Nanobody variants against toxin RelE

The surface of toxin RelE that this nanobody covers is a stretch of beta sheet bordered by loops and helices. It mixes hydrophobic side chains with polar and charged ones.

The target sequence is: MREISVNPAFLRDVKRLKQKHYDMGLLVEVQAVLRRNDRTLLAGRYRDHQLKGNLRGFRELHIQGDWLLVYRVEGEHVTLARTGTHDGLL

The starting nanobody is: QLQLVESGGGLVQAGGSMRLSCAASGTYDLYIVGWHRQAPGKQRELVAMISDGKTYYDDSVKGRFTISRDNTKNTVYLQMNSLKVEDTAVYYCAATIPSLGWKAYWGQGTQVTVSS

The two are predicted to dock like this:
């Protein structure tokens, strides 16, 4: 299973989403999927994909609707960078 | 220091077109880039956003405005067609920059004035 760590910006995003009453259970669920590297769920349900250009070291998935999660994979480490809607990530 | 630089604003007749440009000083990778506007006496509002090839528009500008990105120039454009007097505002570019802590950065704004 892969190890998950978080950036400070991710923690601030989670705080904002909790205040807006987003379902934190969905966030817990996707972290478990990332930890076990379930590629079928990532590719299908979460539409996981690599970001383009100079951001190709990052991946983006869709938790639900326009709710995104941006992360980086380095070997067996997953670092969560940001999460939220496009508007919330500006 | 990083600066986002808007250009292309000015005076235009109603029904006309205008294209705004946004570029970061230096070489920075932009994740989400958005255009906001602020009309006199109103709050700043999001107009359009682009991230990883996907675009989003406010309902008031759908079908009239198009946001696009030229990856070869690392420049983001806002093409504004069928302009209305109510589109008159200061337009701001904003971008989220991963190499700078994933923070959002804002330009100084460019005035767009639509005359009837």
């Amino acid at each position: 299973m892969r190890e998950i760590s978080v950036n400070p910006a991710f923690l601030r995003d989670v705080k904002r989403l909790k205040q807006k009453h987003y379902d934190m259970g969905l966030l817990v669920e996707v972290q478990a999927v990332l930890r076990r590297n379930d590629r079928t769920l990532l590719a299908g349900r979460y539409r996981d994909h690599q970001l383009k250009g100079n951001l190709r070291g990052f991946r983006e998935l869709h938790i639900q609707g326009d709710w995104l999660l941006v992360y980086r994979v380095e070997g067996e480490h997953v670092t969560l960078a940001r999460t939220g809607t496009h508007d919330g990530l500006l | 220091q990083l600066q986002l630089v808007e250009s292309g604003g000015g005076l235009v007749q109603a029904g006309g077109s205008m294209r705004l440009s946004c570029a970061a000083s230096g070489t920075y990778d932009l994740y989400i880039v958005g255009w906001h506007r602020q009309a006199p006496g109103k709050q700043r509002e999001l107009v359009a956003m682009i991230s990883d090839g996907k675009t989003y528009y406010d309902d008031s500008v759908k079908g009239r405005f198009t946001i696009s990105r030229d990856n070869t120039k690392n420049t983001v454009y806002l093409q504004m067609n069928s302009l209305k007097v109510e589109d008159t505002a200061v337009y701001y570019c904003a971008a989220t920059i991963p190499s700078l802590g994933w923070k959002a950065y804002w330009g100084q704004g460019t005035q767009v004035t639509v005359s009837s």

All structures and outcomes here are computed predictions, with nothing measured in the lab. Residues are numbered sequentially along each chain, not by an antibody scheme. Each variant is made from, and compared with, the working design, meaning the best one so far.

The first variant has phenylalanine in place of both Ala95 and Pro98 in the binder's CDR3, and it is predicted to bind worse. Neither it nor the starting design can be placed reliably on the target, so contacts cannot explain the result, and the two substitutions cannot be judged separately. The starting sequence stays as the working design.

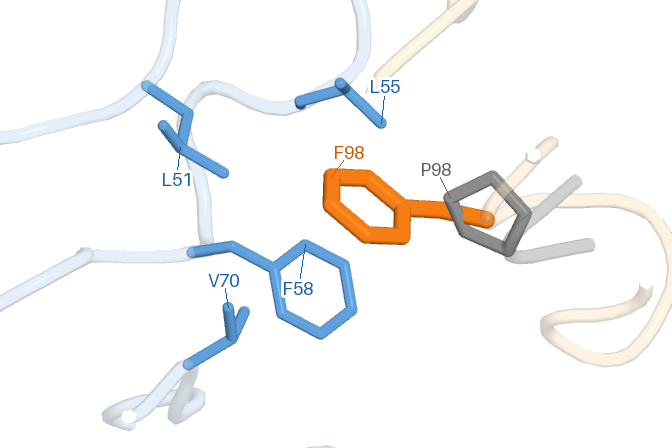
Phenylalanine (orange) in place of binder Pro98 (gray), with target Leu51, Leu55, Phe58 and Val70 in blue. In every panel, a dashed line is a polar contact in that particular model; the discussion ignores those that don't recur across predictions.

With tryptophan in place of Gly101 in CDR3, the modelled interface deteriorates. This exchanges the smallest, most flexible residue for the bulkiest, but the binding position is uncertain both before and after, so no particular contact can be blamed. Gly101 is retained.

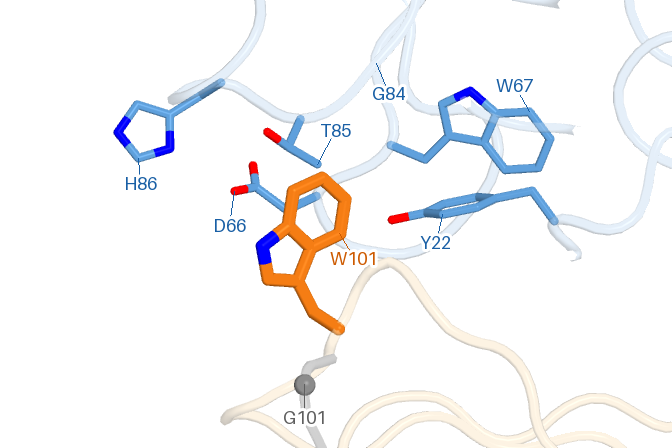
Tryptophan in place of binder Gly101, with the old binder laid onto the new pose and target Tyr22, Asp66, Trp67 and His86 among the residues drawn.

Isoleucine in place of Leu30 and methionine in place of Val33, both in CDR1, give a variant that is predicted to bind far better. The nanobody now takes up a well-defined position on RelE. Its Ile30 only grazes target Leu55, and its Met33 makes similarly slight contact with target Leu90. So little contact hardly accounts for so large a gain, which may instead come from a change in how CDR1 is shaped or supported. Neither substitution is tested alone, and both pass into the working design.

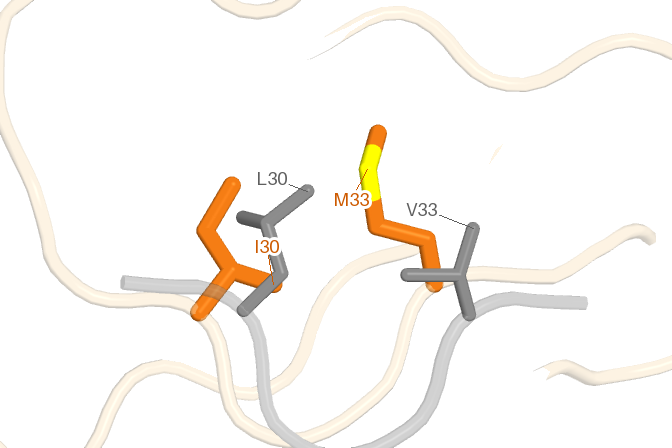
Isoleucine in place of binder Leu30 and methionine in place of Val33, with no target residue near enough to be drawn.

Phenylalanine in place of Trp102 in CDR3 leaves predicted binding about the same. Either ring rests against target Phe58, Val70, Ala81 and Arg82 on the sheet, and the backbone hydrogen bond to Arg82 persists. A single aromatic ring therefore seems enough to cover this largely hydrophobic patch. The working design keeps Trp102.

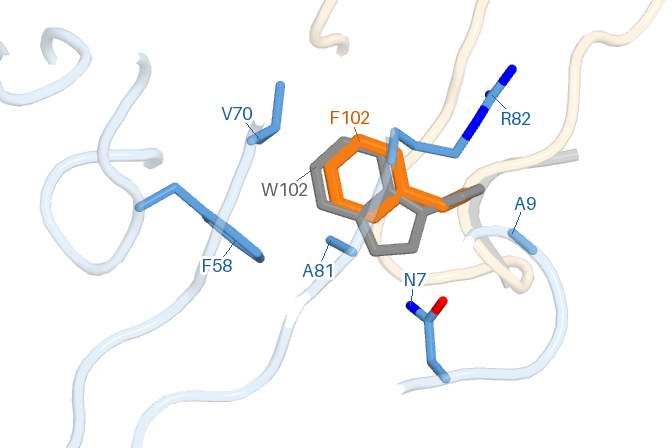
Phenylalanine in place of binder Trp102, with target Asn7, Ala9, Phe58, Val70, Ala81 and Arg82.

Tryptophan in place of Thr96 in CDR3 is predicted to destabilize the complex greatly. The threonine forms a hydrogen bond to the backbone of target Leu89, whereas with tryptophan the nanobody no longer has a dependable placement. A likely reason is that the indole is too large for a position so close to the target's main chain. The substitution is dropped.

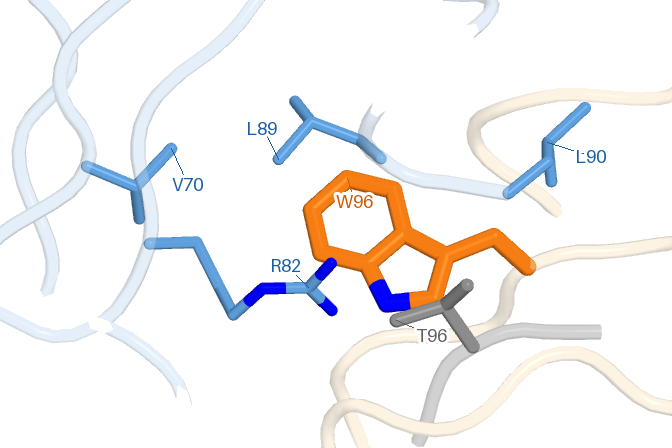
Tryptophan in place of binder Thr96, with target Val70, Arg82, Leu89 and Leu90.

The next variant combines tyrosine in place of Asp29 in CDR1 with glutamate in place of Trp102 in CDR3, and it is predicted to bind far more weakly. In the working design, Asp29 lies against target Asn54 and hydrogen bonds to it, while Trp102 covers the patch around target Phe58 and Val70. The variant's position on the target is unresolved. A carboxylate is probably a poor replacement for a ring on that patch, even with target Arg82 nearby, but the loss of the aspartate could matter too. Neither substitution is kept.

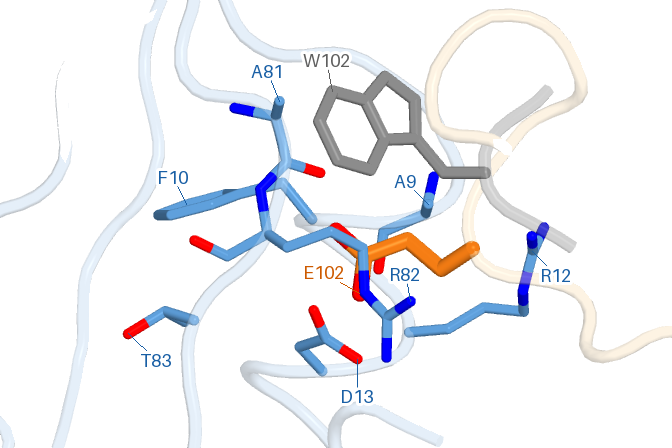
Glutamate in place of binder Trp102, with the variant laid onto the earlier design's pose and target Ala9, Arg12, Ala81 and Arg82 among the residues drawn.

With lysine in place of Asp29 and methionine in place of Ile30 in CDR1, the modelled interface deteriorates sharply. The original pair supplies the hydrogen bond to target Asn54 and a light touch on target Leu55, and the variant has no trustworthy binding arrangement. Lysine reverses the charge and lengthens the side chain, which could spoil the pairing with Asn54, while methionine might alter the shape of the loop. Their effects cannot be separated, and the working design is unchanged.

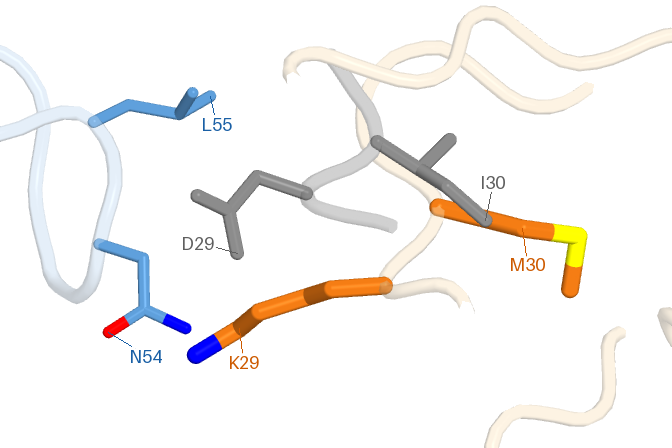
Lysine in place of binder Asp29 and methionine in place of Ile30, with the variant laid onto the earlier design's pose beside target Asn54 and Leu55.

A variant with leucine in place of both Asp29 in CDR1 and Tyr56 in CDR2 is predicted to bind far worse. Leucine is close to aspartate in size, but its side chain cannot hydrogen bond to target Asn54, and the other substitution removes a ring that lies against target His86. Where the variant sits is unclear, and it is set aside. These results are consistent with a need for Asp29, though each of its replacements comes with a second change.

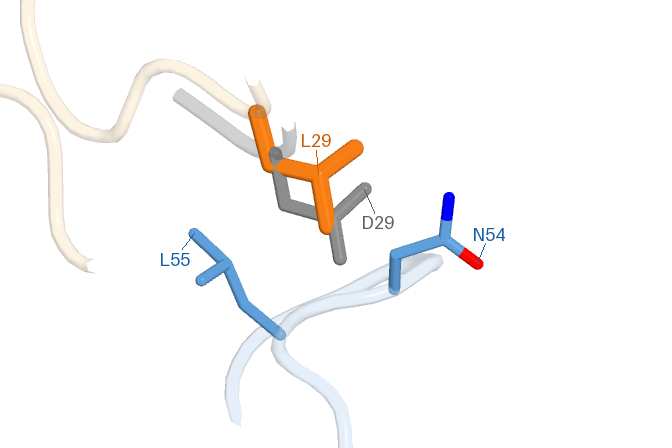
Leucine in place of binder Asp29, with target Asn54 and Leu55.

Alanine in place of Ile32 in CDR1 is predicted to stabilize the complex. Isoleucine presses against target Leu89 and Leu90, whereas alanine only just reaches Leu90. Since direct contact shrinks, the benefit may be that a smaller side chain lets the surrounding binder surface settle more comfortably around these leucines. Ala32 joins the working design.

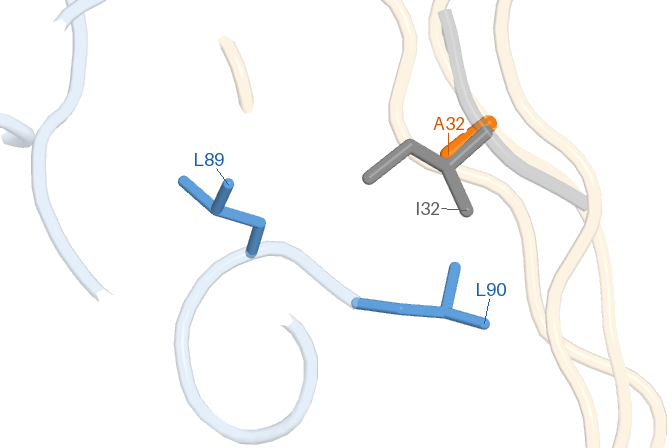
Alanine in place of binder Ile32, with target Leu89 and Leu90.

With leucine in place of Asp52 in CDR2, the nanobody is predicted to bind more weakly. The aspartate sits against target Leu51 and Lys52 and hydrogen bonds to the Lys52 backbone. Leucine contacts target Leu51 and Leu55 but gives up that bond. The polar link to this loop appears to be worth more than the new hydrophobic contact, and Asp52 stays.

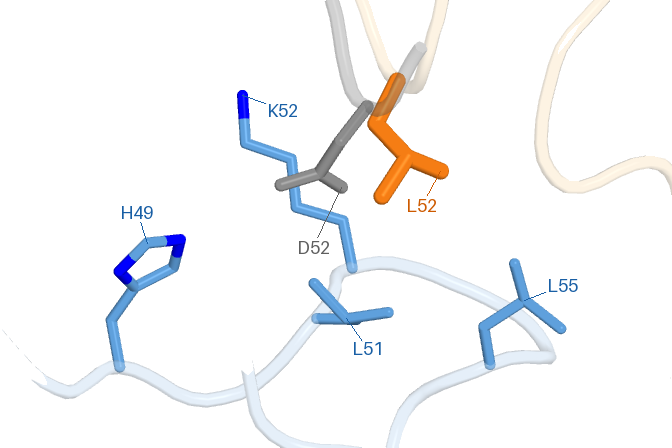
Leucine in place of binder Asp52, with target His49, Leu51, Lys52 and Leu55.

With valine in place of Thr96 in CDR3, the modelled interface improves. Valine has nearly the shape of threonine, with a methyl group where the hydroxyl was. It trades the hydrogen bond to the backbone of target Leu89 for packing against target Leu90. Together with the tryptophan result, this suggests that the position suits a nonpolar side chain as long as it is compact. Val96 is carried forward.

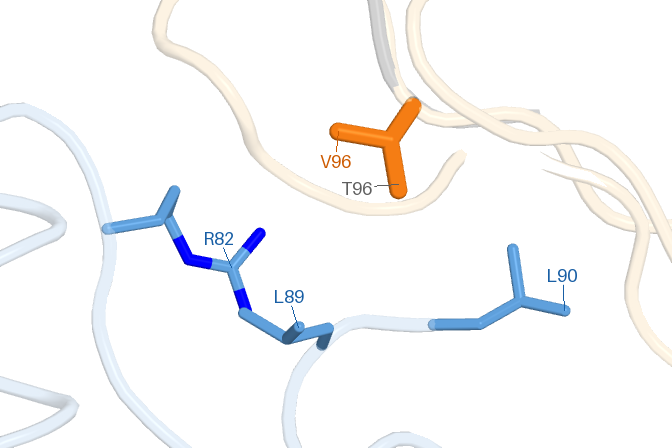
Valine in place of binder Thr96, with target Arg82, Leu89 and Leu90.

Valine in place of Ala32 in CDR1 gives a variant that is predicted to bind worse. Valine makes fuller contact with target Leu90, and binder Trp102 gains a contact with target Ala9, so the contacts alone do not explain the loss. Alanine has now outperformed both isoleucine and valine, which suggests that a bulkier, branched side chain here disturbs the fit nearby. The working design keeps Ala32.

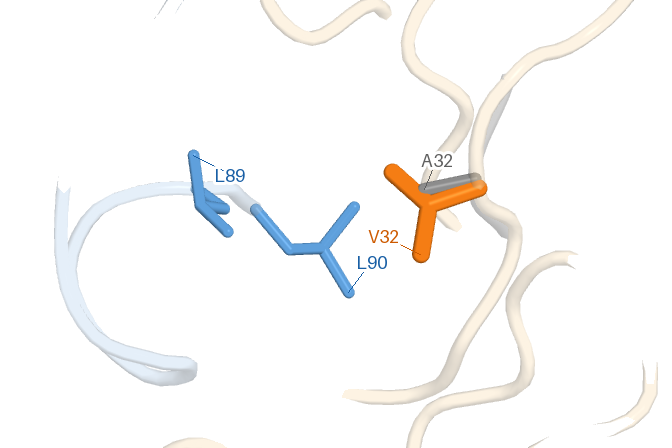
Valine in place of binder Ala32, with target Leu89 and Leu90.

Isoleucine in place of Val96, together with asparagine in place of Gly101, is predicted to destabilize the complex. Both CDR3 positions keep their partners: residue 96 lies against target Leu90, and residue 101 brushes target Ala9 and Arg12. The unchanged contacts offer no explanation. Isoleucine may be a little too large, or the loop may need glycine's backbone freedom, and this variant cannot distinguish the two. Neither is adopted.

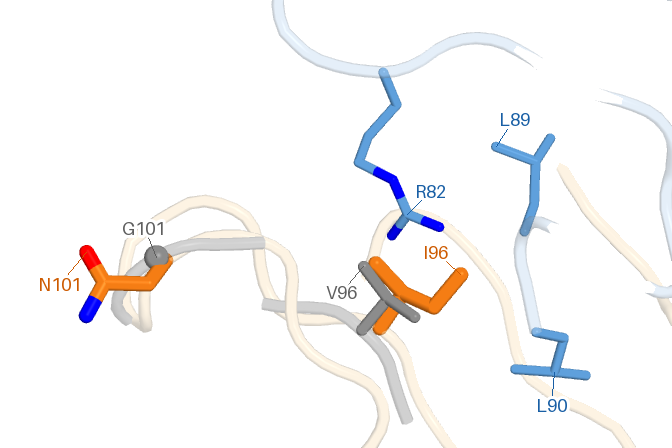
Isoleucine in place of binder Val96 and asparagine in place of Gly101, with target Arg82, Leu89 and Leu90.

With asparagine in place of Lys54 in CDR2, the nanobody is predicted to bind far more weakly. The lysine has only a glancing contact with target His49, and the asparagine gains a hydrogen bond to target Glu60, so the contacts do not account for the drop. One possibility is electrostatic: binder Asp52 lies near the likewise negative Glu60, and the lysine's positive charge may ease that repulsion. Lys54 remains.

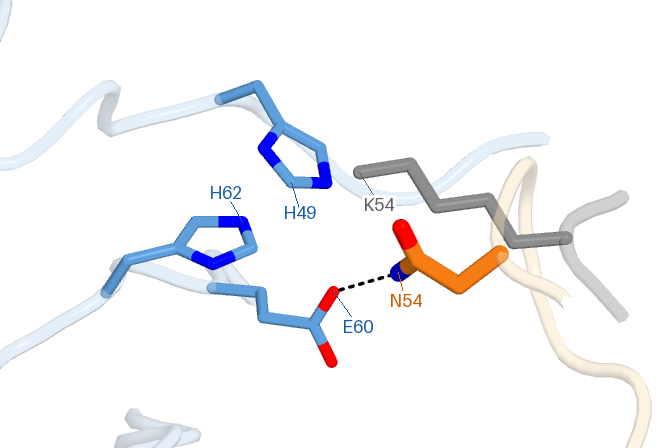
Asparagine in place of binder Lys54, with target His49, Glu60 and His62.

Tryptophan in place of Tyr31 in CDR1 makes no appreciable difference to predicted binding. Tyrosine contacts target Leu51 and Val70 and hydrogen bonds to target Glu60. Tryptophan keeps Val70 and exchanges the other two for target Leu55 and Leu89. Broader hydrophobic packing plausibly offsets the lost hydrogen bond. The working design retains Tyr31.

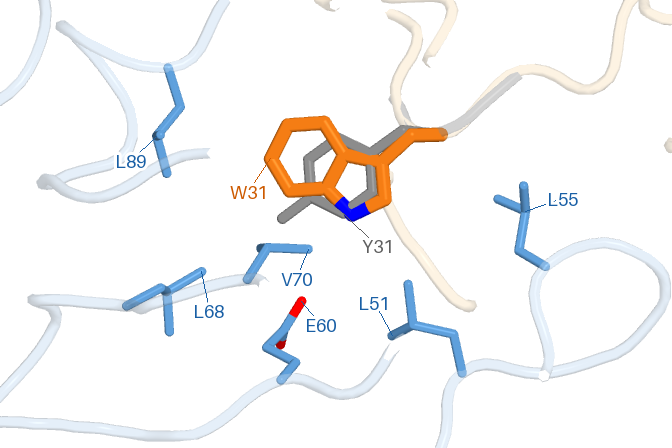
Tryptophan in place of binder Tyr31, with target Leu51, Leu55, Glu60, Leu68, Val70 and Leu89.

With isoleucine in place of Gly101 in CDR3, the modelled interface deteriorates severely. Glycine only skims target Ala9 and Arg12, yet the variant cannot be positioned with any certainty. A branched side chain may crowd that target helix or restrict a bend that CDR3 needs. Either reading would fit the poorer results of the other variants that replace this glycine, and Gly101 is kept.

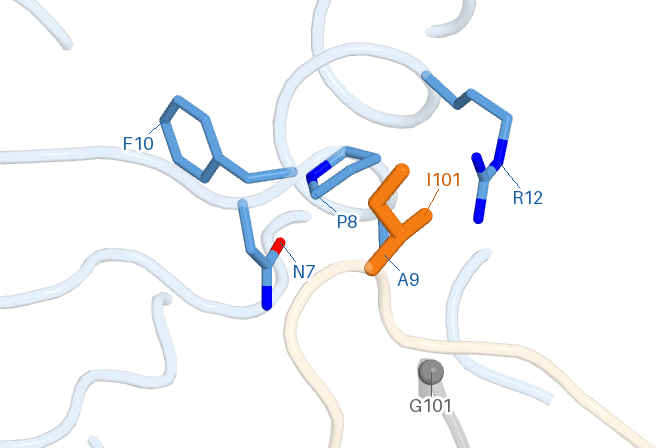
Isoleucine in place of binder Gly101, with the variant laid onto the earlier design's pose near target Asn7, Pro8, Ala9, Phe10 and Arg12.

The best design of the series differs from the start by Ile30, Ala32, Met33 and Val96. It is predicted to bind far more tightly than the starting nanobody, and its interface is modelled with confidence.

Its sequence is: QLQLVESGGGLVQAGGSMRLSCAASGTYDIYAMGWHRQAPGKQRELVAMISDGKTYYDDSVKGRFTISRDNTKNTVYLQMNSLKVEDTAVYYCAAVIPSLGWKAYWGQGTQVTVSS

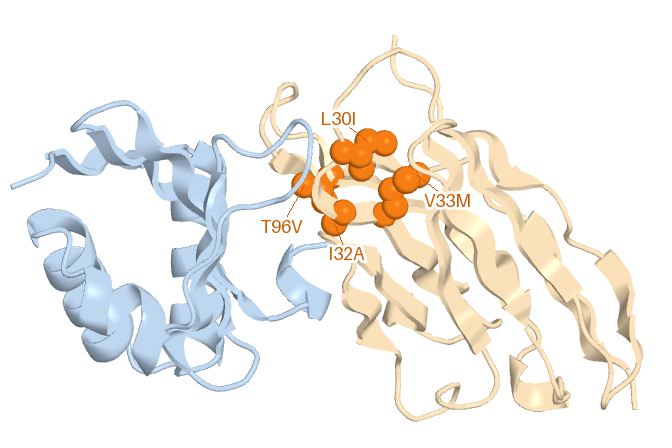
The whole final complex, with RelE in pale blue, the nanobody in pale orange and the side chains that differ from the start as orange spheres.

Against this target, the predictions favor aromatic side chains over the sheet. Binder position 102 takes tryptophan or phenylalanine against target Phe58, Val70, Ala81 and Arg82, and position 31 takes tyrosine or tryptophan against Val70. Binder Pro98 also rests on Phe58. Around target Leu90, which binder His36, Met49 and Ala94 also contact, they favor compact nonpolar residues: alanine at 32 and valine at 96. Binder Leu46, Met49 and Tyr56 cover target His86, though none is varied alone. Ile30 and Met33 in CDR1 are favored as a pair.

Along the target's loop and near its Glu60, the predictions favor keeping the binder's charged residues: Asp52 for its bond to the target backbone, Lys54 despite its slight contact and, less certainly, Asp29 opposite target Asn54. They argue against added bulk at binder position 32, a large ring at 96, a neutral replacement for Asp52 or Lys54, and the loss of glycine at 101.